# Mutating a nanobody against a DUF3343 domain-containing protein

The target is a DUF3343 domain-containing protein from Eubacteriales.

Target: MEYIITFESTSQAVQTERLLTDKGFKVRVMPLPSQINVGCGGCFRLEEQDLEGALRVLSDHQIGGIQVFQKTIVNKRTNYRLYPVNTQEEIEKDEE

Starting nanobody: EVQLVESGGGLVQAGGSLRLSCVASGITLEDSDLAWYRQPPGNERDWVATIGGDNTLYADSVKGRFTVSRDNAKNTLYLQMNSLEPEDTATYYCWDYDSDIWGQGTLVTVSS

Predicted structure:
Amino acid sequence: MEYIITFESTSQAVQTERLLTDKGFKVRVMPLPSQINVGCGGCFRLEEQDLEGALRVLSDHQIGGIQVFQKTIVNKRTNYRLYPVNTQEEIEKDEE
Amino acid sequence: EVQLVESGGGLVQAGGSLRLSCVASGITLEDSDLAWYRQPPGNERDWVATIGGDNTLYADSVKGRFTVSRDNAKNTLYLQMNSLEPEDTATYYCWDYDSDIWGQGTLVTVSS
């Protein structure tokens, strides 16, 4: 299952690429798919097994303003579905 | 076997232009996501531009000066570099997303 992380700026995307690759993630700045019209036009593509770890690194370094999309195949068509990145918020919400 | 071979680098005066080539074998460039990176002397490899699907994305430092294109008939990716500055001095690498293969690089030196 593939995921897309979007950024507010290309500068943010480049800085985040360096950060994640320094931590051992295999990510590179890529153009957004045409179906996604948010952010700076740049993104990372990630496999499911890497998503949680990558998001944790972003959270630890206070990198905000991102969105995550899940790539899905429906009736042989590719769709991009907004993926909730509020797992930590849901945990915090439950604590409150 | 995927191979990427860069060429076209050399010495150029500031304000000049160069066109780099990346010839691919083992993949069809039309169907591939590809990028240019550069490594300045003594520094880490920096992202320059990516072409994927119908879209191209550029680093802010090169936007408006550099253009990525491909010639599907020749299975070749190009980087047209205009208005070159000494800070553009680097070894330029071609990279294929799916195979994670890098070319050997081609050196560009921009003199002031």
């Amino acid at each position: 299952m593939e995921y897309i992380i979007t950024f507010e700026s290309t500068s943010q995307a480049v800085q985040t690429e360096r950060l994640l690759t320094d931590k051992g993630f295999k990510v590179r700045v890529m153009p957004l798919p045409s179906q996604i019209n948010v952010g700076c036009g740049g993104c990372f593509r990630l496999e499911e097994q890497d998503l949680e770890g990558a998001l944790r690194v972003l959270s630890d370094h206070q990198i905000g303003g991102i969105q995550v999309f899940q790539k899905t195949i429906v009736n042989k068509r590719t769709n991009y579905r907004l993926y909730p990145v509020n797992t930590q918020e849901e945990i915090e919400k439950d604590e409150e | 076997e995927v191979q990427l071979v860069e060429s076209g680098g050399g010495l150029v005066q500031a304000g000049g232009s160069l066109r780099l080539s990346c010839v691919a074998s083992g993949i069809t460039l039309e169907d591939s996501d590809l990028a240019w990176y550069r490594q300045p002397p003594g520094n880490e490899r920096d992202w320059v531009a990516t072409i994927g699907g119908d879209n191209t994305l550029y680093a802010d430092s090169v936007k408006g000066r550099f253009t990525v294109s491909r010639d599907n008939a020749k299975n070749t990716l190009y980087l047209q570099m205009n208005s070159l500055e000494p800070e553009d001095t680097a070894t330029y690498y071609c990279w294929d997303y799916d195979s994670d293969i890098w070319g050997q690089g081609t050196l560009v030196t921009v003199s002031s």

Everything below, structures and outcomes alike, comes from computer prediction; nothing here has been measured at the bench.

## CDR3 and the turn of CDR2

The first mutant changes the nanobody's Asp100 to Ser. Numbering is sequential along each chain, not an antibody scheme. Asp100 sits in CDR3, where it lies against the target's Lys26 and forms a salt bridge with it. Against the target, Asp100 to Ser makes for a much worse binder, by prediction, so the starting nanobody remains the best design so far. The model can't place this mutant on the target with any confidence, so there are no new contacts to read. A plausible reason is charge: Ser is neutral and can't replace the salt bridge to Lys26.

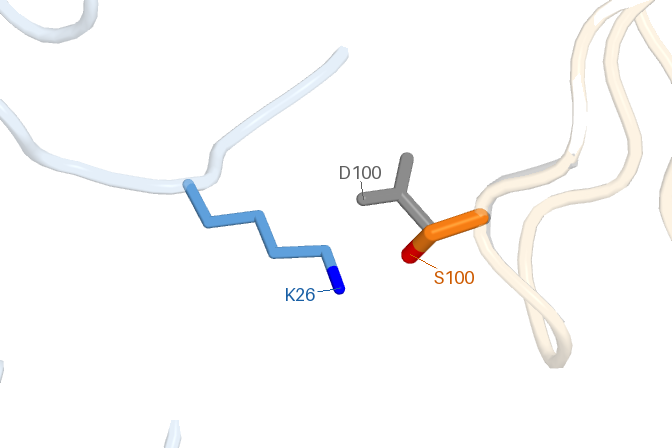
Asp100 to Ser, laid onto the earlier design's pose, with the old side chain in gray, the new one in orange and the target's Lys26 in blue. Here and below, any dashes link polar atoms that lie close in one sampled model; the text follows the consensus of the predictions, so the two can differ.

Next is Gly52 to Leu, in CDR2. Gly52 has no side chain to offer and only grazes the target's Pro31. For Gly52 to Leu, the binder is likely looser than the best design so far, by a wide margin, and the mutation is dropped. Again the prediction gives no dependable placement. Leu is much larger than Gly and wholly nonpolar, so bulk, a poor match to polar surroundings, or both may be the problem. Without a trusted pose, that stays a guess.

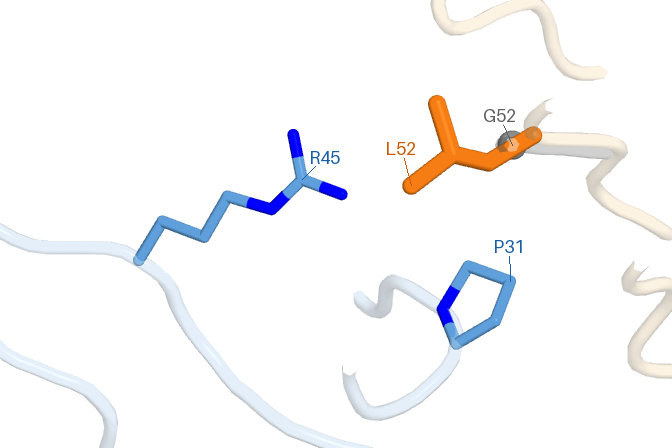
Gly52 to Leu, laid onto the earlier design's pose, with the target's Pro31 and Arg45.

Back in CDR3, the third mutant swaps one aromatic for a larger one: Tyr97 to Trp. Tyr97 rests against two target residues, Met30 and Arg45. The Tyr97 to Trp mutant should bind the target far less tightly than the best design so far, according to the prediction, so Tyr97 stays. No reliable pose comes out of the model here either. Trp is still aromatic, so losing aromaticity can't be the explanation; its extra size is the likelier suspect.

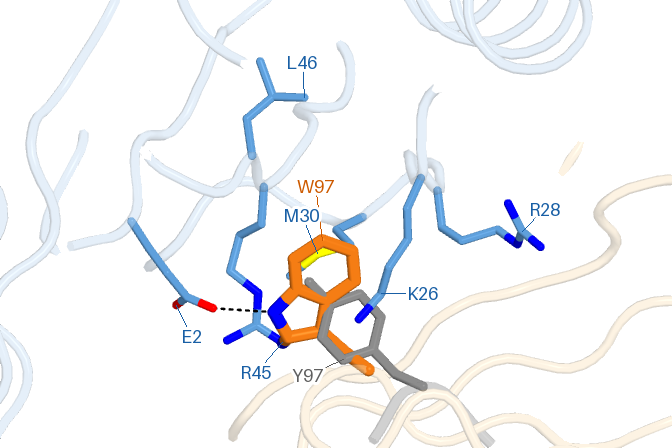
Tyr97 to Trp, with the target's Glu2, Lys26, Arg28, Met30, Arg45 and Leu46.

The fourth mutant returns to CDR2 with Gly52 to Ser, at the same spot that just saw Leu. The starting point is the same: Gly52 makes only slight contact with the target's Pro31. Gly52 to Ser on the target is a probable improvement, and a plain one, so this becomes the best design so far. In the model, Ser52 sits against Pro31 and hydrogen-bonds to the target's Arg45. The likely reason is that Ser is small and polar, which adds a contact without the bulk of Leu.

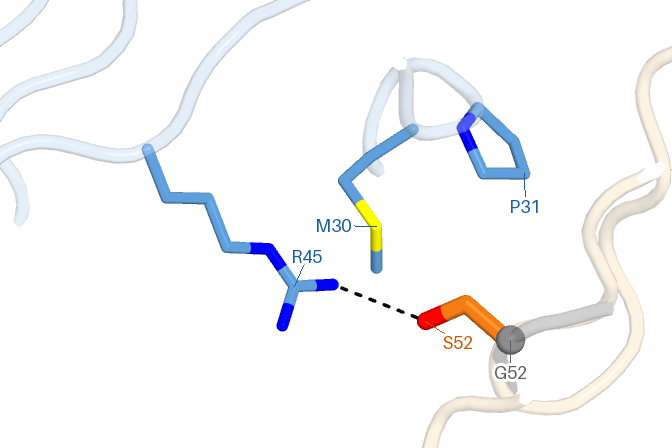
Gly52 to Ser, with the target's Met30, Pro31 and Arg45.

## CDR2 along the Met30 to Gly42 surface

With Ser52 in place, the next mutation is Leu57 to Tyr, near the end of CDR2. Leu57 lies against the target's Thr10 and Pro31. What Leu57 to Tyr does to binding, as predicted, is weaken it severely, so Leu57 is kept. The model finds no pose worth trusting, so the contacts can't say why. Tyr is bulkier than Leu and brings a polar hydroxyl, and the size alone may be too much for this spot.

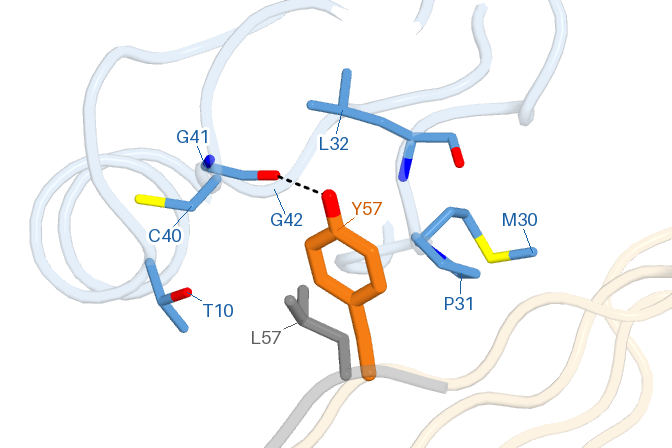
Leu57 to Tyr, with the target's Thr10, Met30, Pro31, Leu32, Cys40, Gly41 and Gly42.

Thr50 to Ala comes next, also in CDR2. Thr50 touches the target's Met30 and Pro31, and its side chain hydrogen-bonds to the backbone of the target's Val29. In simulations of the complex with the target, the Thr50 to Ala mutant is predicted to bind clearly better than the best design so far, and it is carried forward. Ala50 keeps both Met30 and Pro31. The binder's Trp47 now reaches the target's Thr10 and takes up a hydrogen bond to the Val29 backbone. On the other side of the ledger, two binder hydrogen bonds disappear from this model: Ser52 to Arg45 and Asp60 to Thr10. My inference is that a small nonpolar side chain suits Met30 and Pro31, and that Trp47 makes up for the lost Thr50 bond.

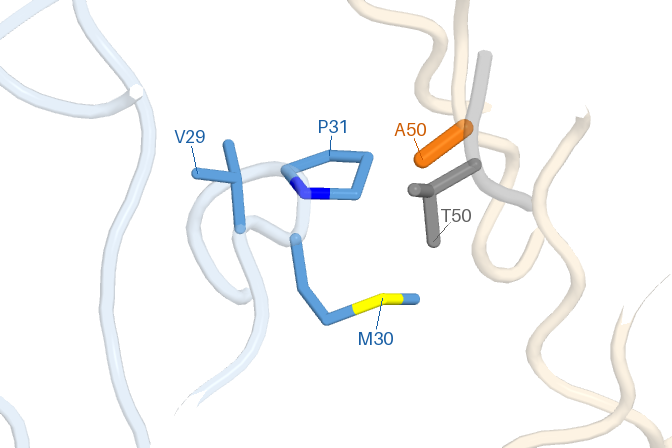
Thr50 to Ala, with the target's Val29, Met30 and Pro31.

The next mutant is Asn55 to His, at the part of CDR2 facing the target's 31 to 34 loop. Asn55 rests on Pro31 and hydrogen-bonds to the backbone of Leu32 and to Ser34, all on the target. Against the target, Asn55 to His makes for an essentially unchanged binder, as modelled, and Asn55 stays. His55 lies against Pro31 and Ser34 but has neither hydrogen bond, while the binder's Glu44 now contacts the target's Arg18. Perhaps the added packing offsets the lost bonds; the contacts alone don't settle it.

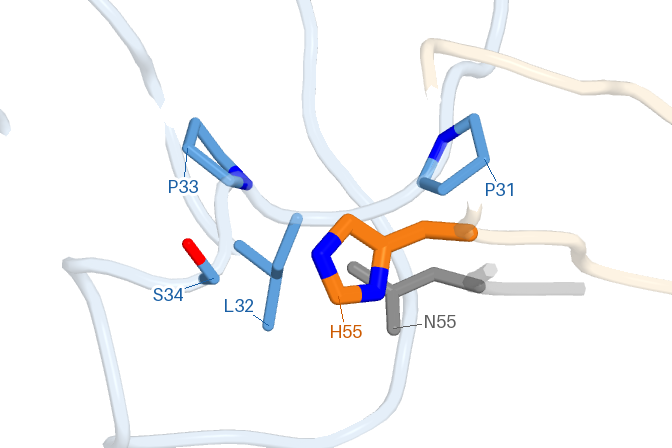
Asn55 to His, with the target's Pro31, Leu32, Pro33 and Ser34.

Position 57 comes up again, this time as Leu57 to Val. In the best design so far, Leu57 touches the target's Thr10, Pro31 and Gly41. For Leu57 to Val, the binder is likely tighter than the best design so far, by a clear step, so Val57 is carried forward. Val57 holds on to Pro31 and Gly41 but gives up Thr10. So the predicted gain comes with fewer contacts at this position, not more. A compact nonpolar side chain may simply fit better here, which also agrees with the poor showing of Tyr.

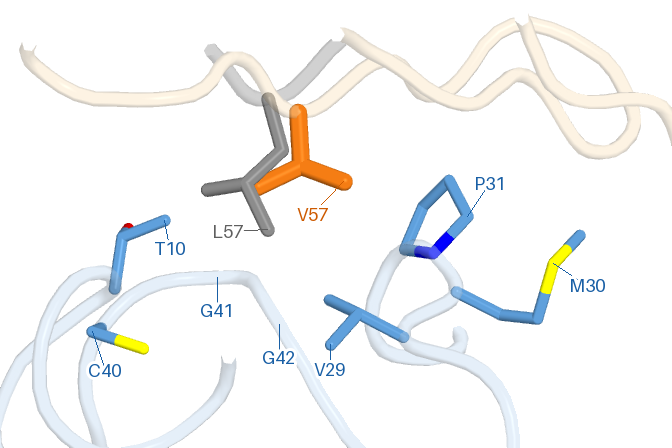
Leu57 to Val, with the target's Thr10, Val29, Met30, Pro31, Cys40, Gly41 and Gly42.

The same position is then changed once more, Val57 to Met. Val57 starts from its contacts with the target's Pro31 and Gly41. The Val57 to Met mutant should bind the target much less tightly than the best design so far, if the prediction holds, and Val57 remains. Yet Met57 touches more of the target: Thr10, Val29, Pro31, Gly41 and Gly42. Meanwhile the binder's Tyr97 loses its contact with Met30. The longer, more flexible side chain probably fits less well, and its extra contacts evidently don't pay for that.

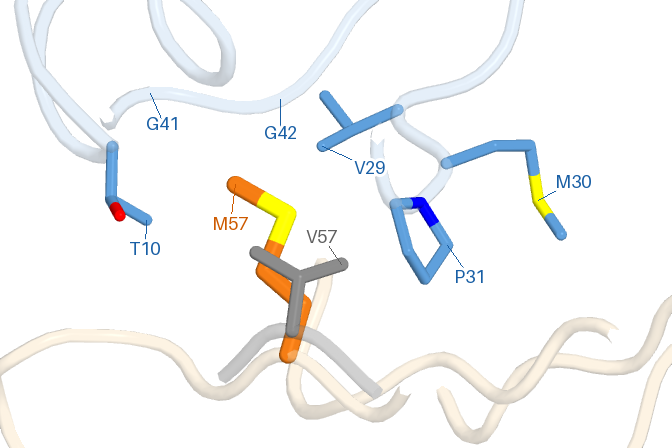
Val57 to Met, with the target's Thr10, Val29, Met30, Pro31, Gly41 and Gly42.

## CDR3, CDR1 and CDR2 around Met30 and Arg45

Now Tyr97 to Arg, in CDR3. Tyr97 still lies on the target's Met30 and Arg45. Tyr97 to Arg on the target is a probable wash, so Tyr97 stays in the best design so far. Arg97 forms a salt bridge with the target's Glu2 and still touches Arg45, but no longer Met30. The binder's Asp100 also regains a salt bridge with Lys26. The new salt bridges may balance the lost Met30 contact and the awkwardness of two positive charges side by side.

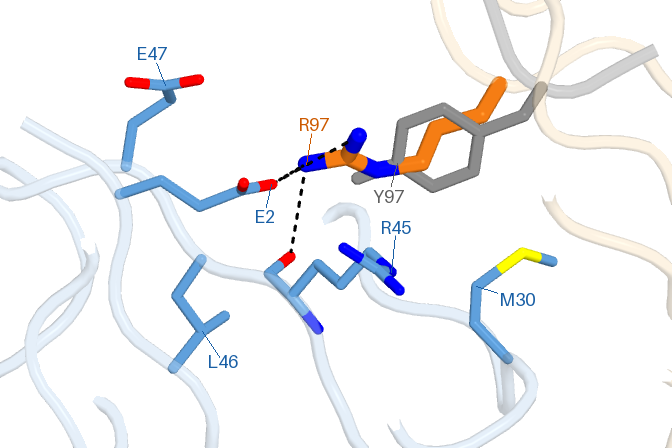
Tyr97 to Arg, with the target's Glu2, Met30, Arg45, Leu46 and Glu47.

Asn55 to Gln revisits the CDR2 position that also saw His. Asn55 has the same three interactions as before: packing on the target's Pro31, and hydrogen bonds to the Leu32 backbone and to Ser34. What Asn55 to Gln does to binding, in the prediction, is leave it about as is, so Asn55 is retained. Gln55 keeps only the Pro31 contact. Since His and Gln both lose the hydrogen bonds at no clear cost, those bonds probably contribute little on balance.

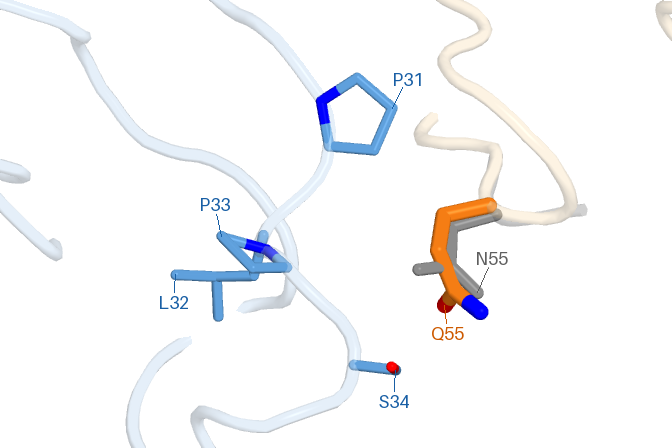
Asn55 to Gln, with the target's Pro31, Leu32, Pro33 and Ser34.

CDR1 gets its first mutation with Asp33 to Trp. Asp33 sits against the target's Met30 and forms a salt bridge with Arg45. In simulations of the complex with the target, the Asp33 to Trp mutant is predicted to bind far less favorably than the best design so far, and Asp33 stays. Trp33 touches both Met30 and Arg45, but as a neutral residue it can't form the salt bridge. The binder's Asp98 picks up one with Arg45 instead, while Tyr97 loses Met30. The likely trouble is a large aromatic where a small negative charge was, and Asp98 doesn't appear to make up for it.

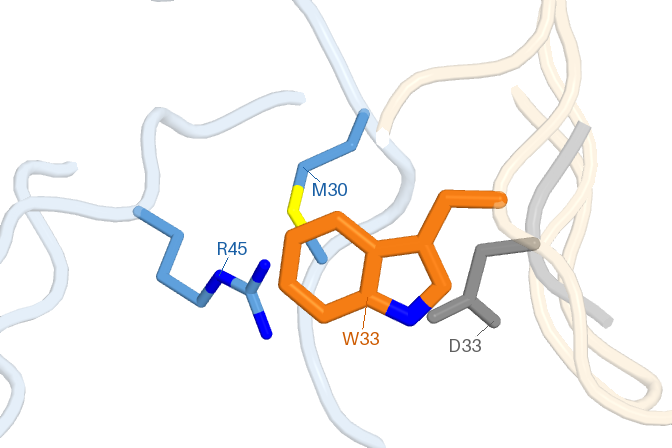
Asp33 to Trp, with the target's Met30 and Arg45.

Position 50 in CDR2 is next, with Ala50 to Asp. Ala50 lies against the target's Met30 and Pro31. Against the target, Ala50 to Asp makes for a much worse predicted binder, and Ala50 is kept. The model offers no trustworthy pose for the mutant. A negative charge facing two nonpolar residues is a reasonable explanation, though there are no contacts to confirm it.

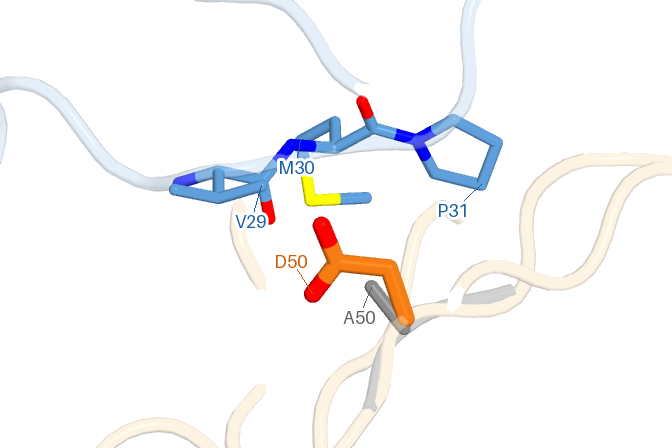
Ala50 to Asp, laid onto the earlier design's pose, with the target's Val29, Met30 and Pro31.

CDR3 then sees Tyr97 to Pro. The contacts at stake are again the target's Met30 and Arg45. For Tyr97 to Pro, the binder is likely much looser than the best design so far, so Tyr97 is kept. Pro97 still touches Met30 but not Arg45, and the binder's Tyr37 loses its packing on the target's Glu17. Pro is small and rigid, so it probably can't cover Arg45 and may also disturb the loop.

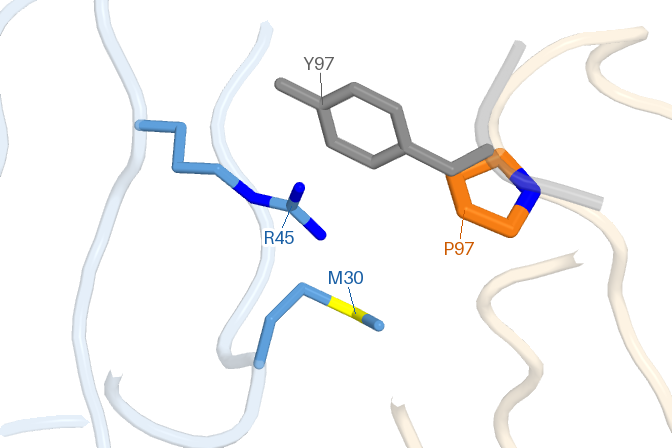
Tyr97 to Pro, with the target's Met30 and Arg45.

Thr56 to Ile tests a CDR2 residue at the margin, one that makes only light contact with the target's Pro31. The Thr56 to Ile mutant should bind the target about as well as the best design so far, on the model's account, and Thr56 stays. Ile56 makes the same light contact. With so little touching the target either way, the side chain's polarity probably matters little here.

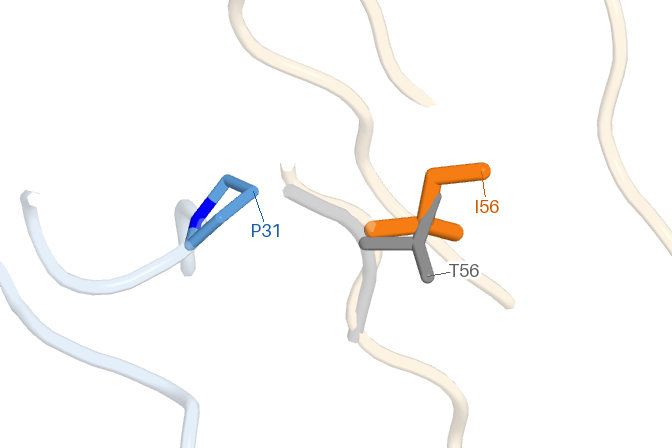
Thr56 to Ile, with the target's Pro31.

In CDR1 again, the mutation is Asp33 to Tyr. As before, Asp33 offers packing on the target's Met30 and a salt bridge to Arg45. Asp33 to Tyr on the target is a probable impairment, and a large one, so the best design so far is unchanged. Tyr33 touches Met30 and Arg45 without the salt bridge. Elsewhere on the binder, Tyr37 loses its packing on Glu17, Trp47 loses its bond to the Val29 backbone, and Ala50 loses Met30. As with Trp, replacing a small charged residue with a bulky neutral one is the likely cause.

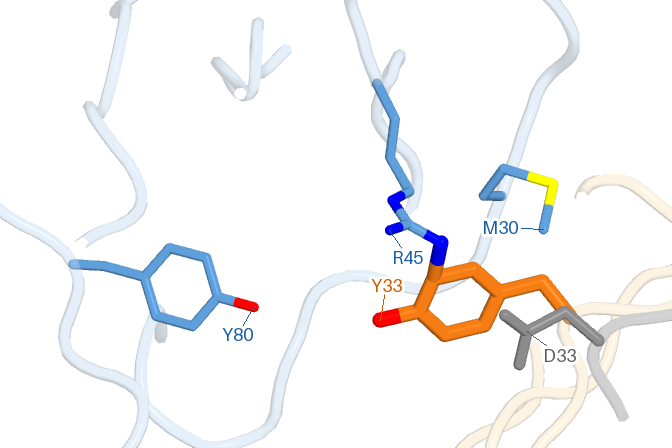
Asp33 to Tyr, with the target's Met30, Arg45 and Tyr80.

The overall best is therefore the starting nanobody plus Gly52 to Ser, Thr50 to Ala and Leu57 to Val, predicted to bind far better than the start.

Final design: EVQLVESGGGLVQAGGSLRLSCVASGITLEDSDLAWYRQPPGNERDWVAAISGDNTVYADSVKGRFTVSRDNAKNTLYLQMNSLEPEDTATYYCWDYDSDIWGQGTLVTVSS

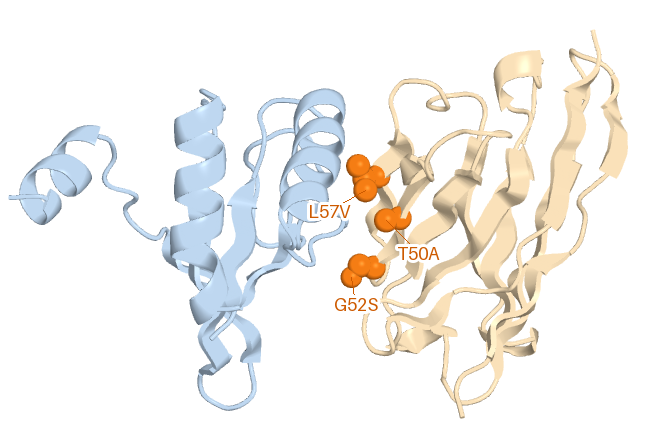
The whole final complex, target in pale blue and binder in pale orange, with the side chains that differ from the start as orange spheres.

## What this target wants from a binder

The predictions favor a binder that settles closely around the target's Met30 and Pro31 while answering its positive charges.

In CDR2, they favor small side chains. Position 50 does best with Ala, and Asp is to be avoided. Position 52 favors small, polar Ser over Gly, while Leu fares badly. Position 57 favors compact Val over Leu, with Tyr and Met both much worse. Positions 55 and 56 look forgiving, at least to the changes tried.

In CDR1, keep Asp33 for the target's Arg45; large neutral aromatics there are predicted to cost a lot, even when they touch the same residues. In CDR3, position 97 accepts Tyr or Arg, but not Trp or Pro. Asp100 is less certain: Ser looked much worse in the starting design, but the final model shows no Lys26 contact for Asp100, and the change was never retried there.

Framework residues Tyr37, Asp46 and Trp47 also touch the target in the final model, at Glu17 and Arg28, at Arg18, and at Thr10, Val14 and Val29 respectively. None of them was mutated, so their importance is inferred from contacts alone.

The broader lesson is not to count contacts. Met57 gains several and is predicted to be much worse, while Val57 gives one up and is predicted to be better. Fit and charge seem the better guides here.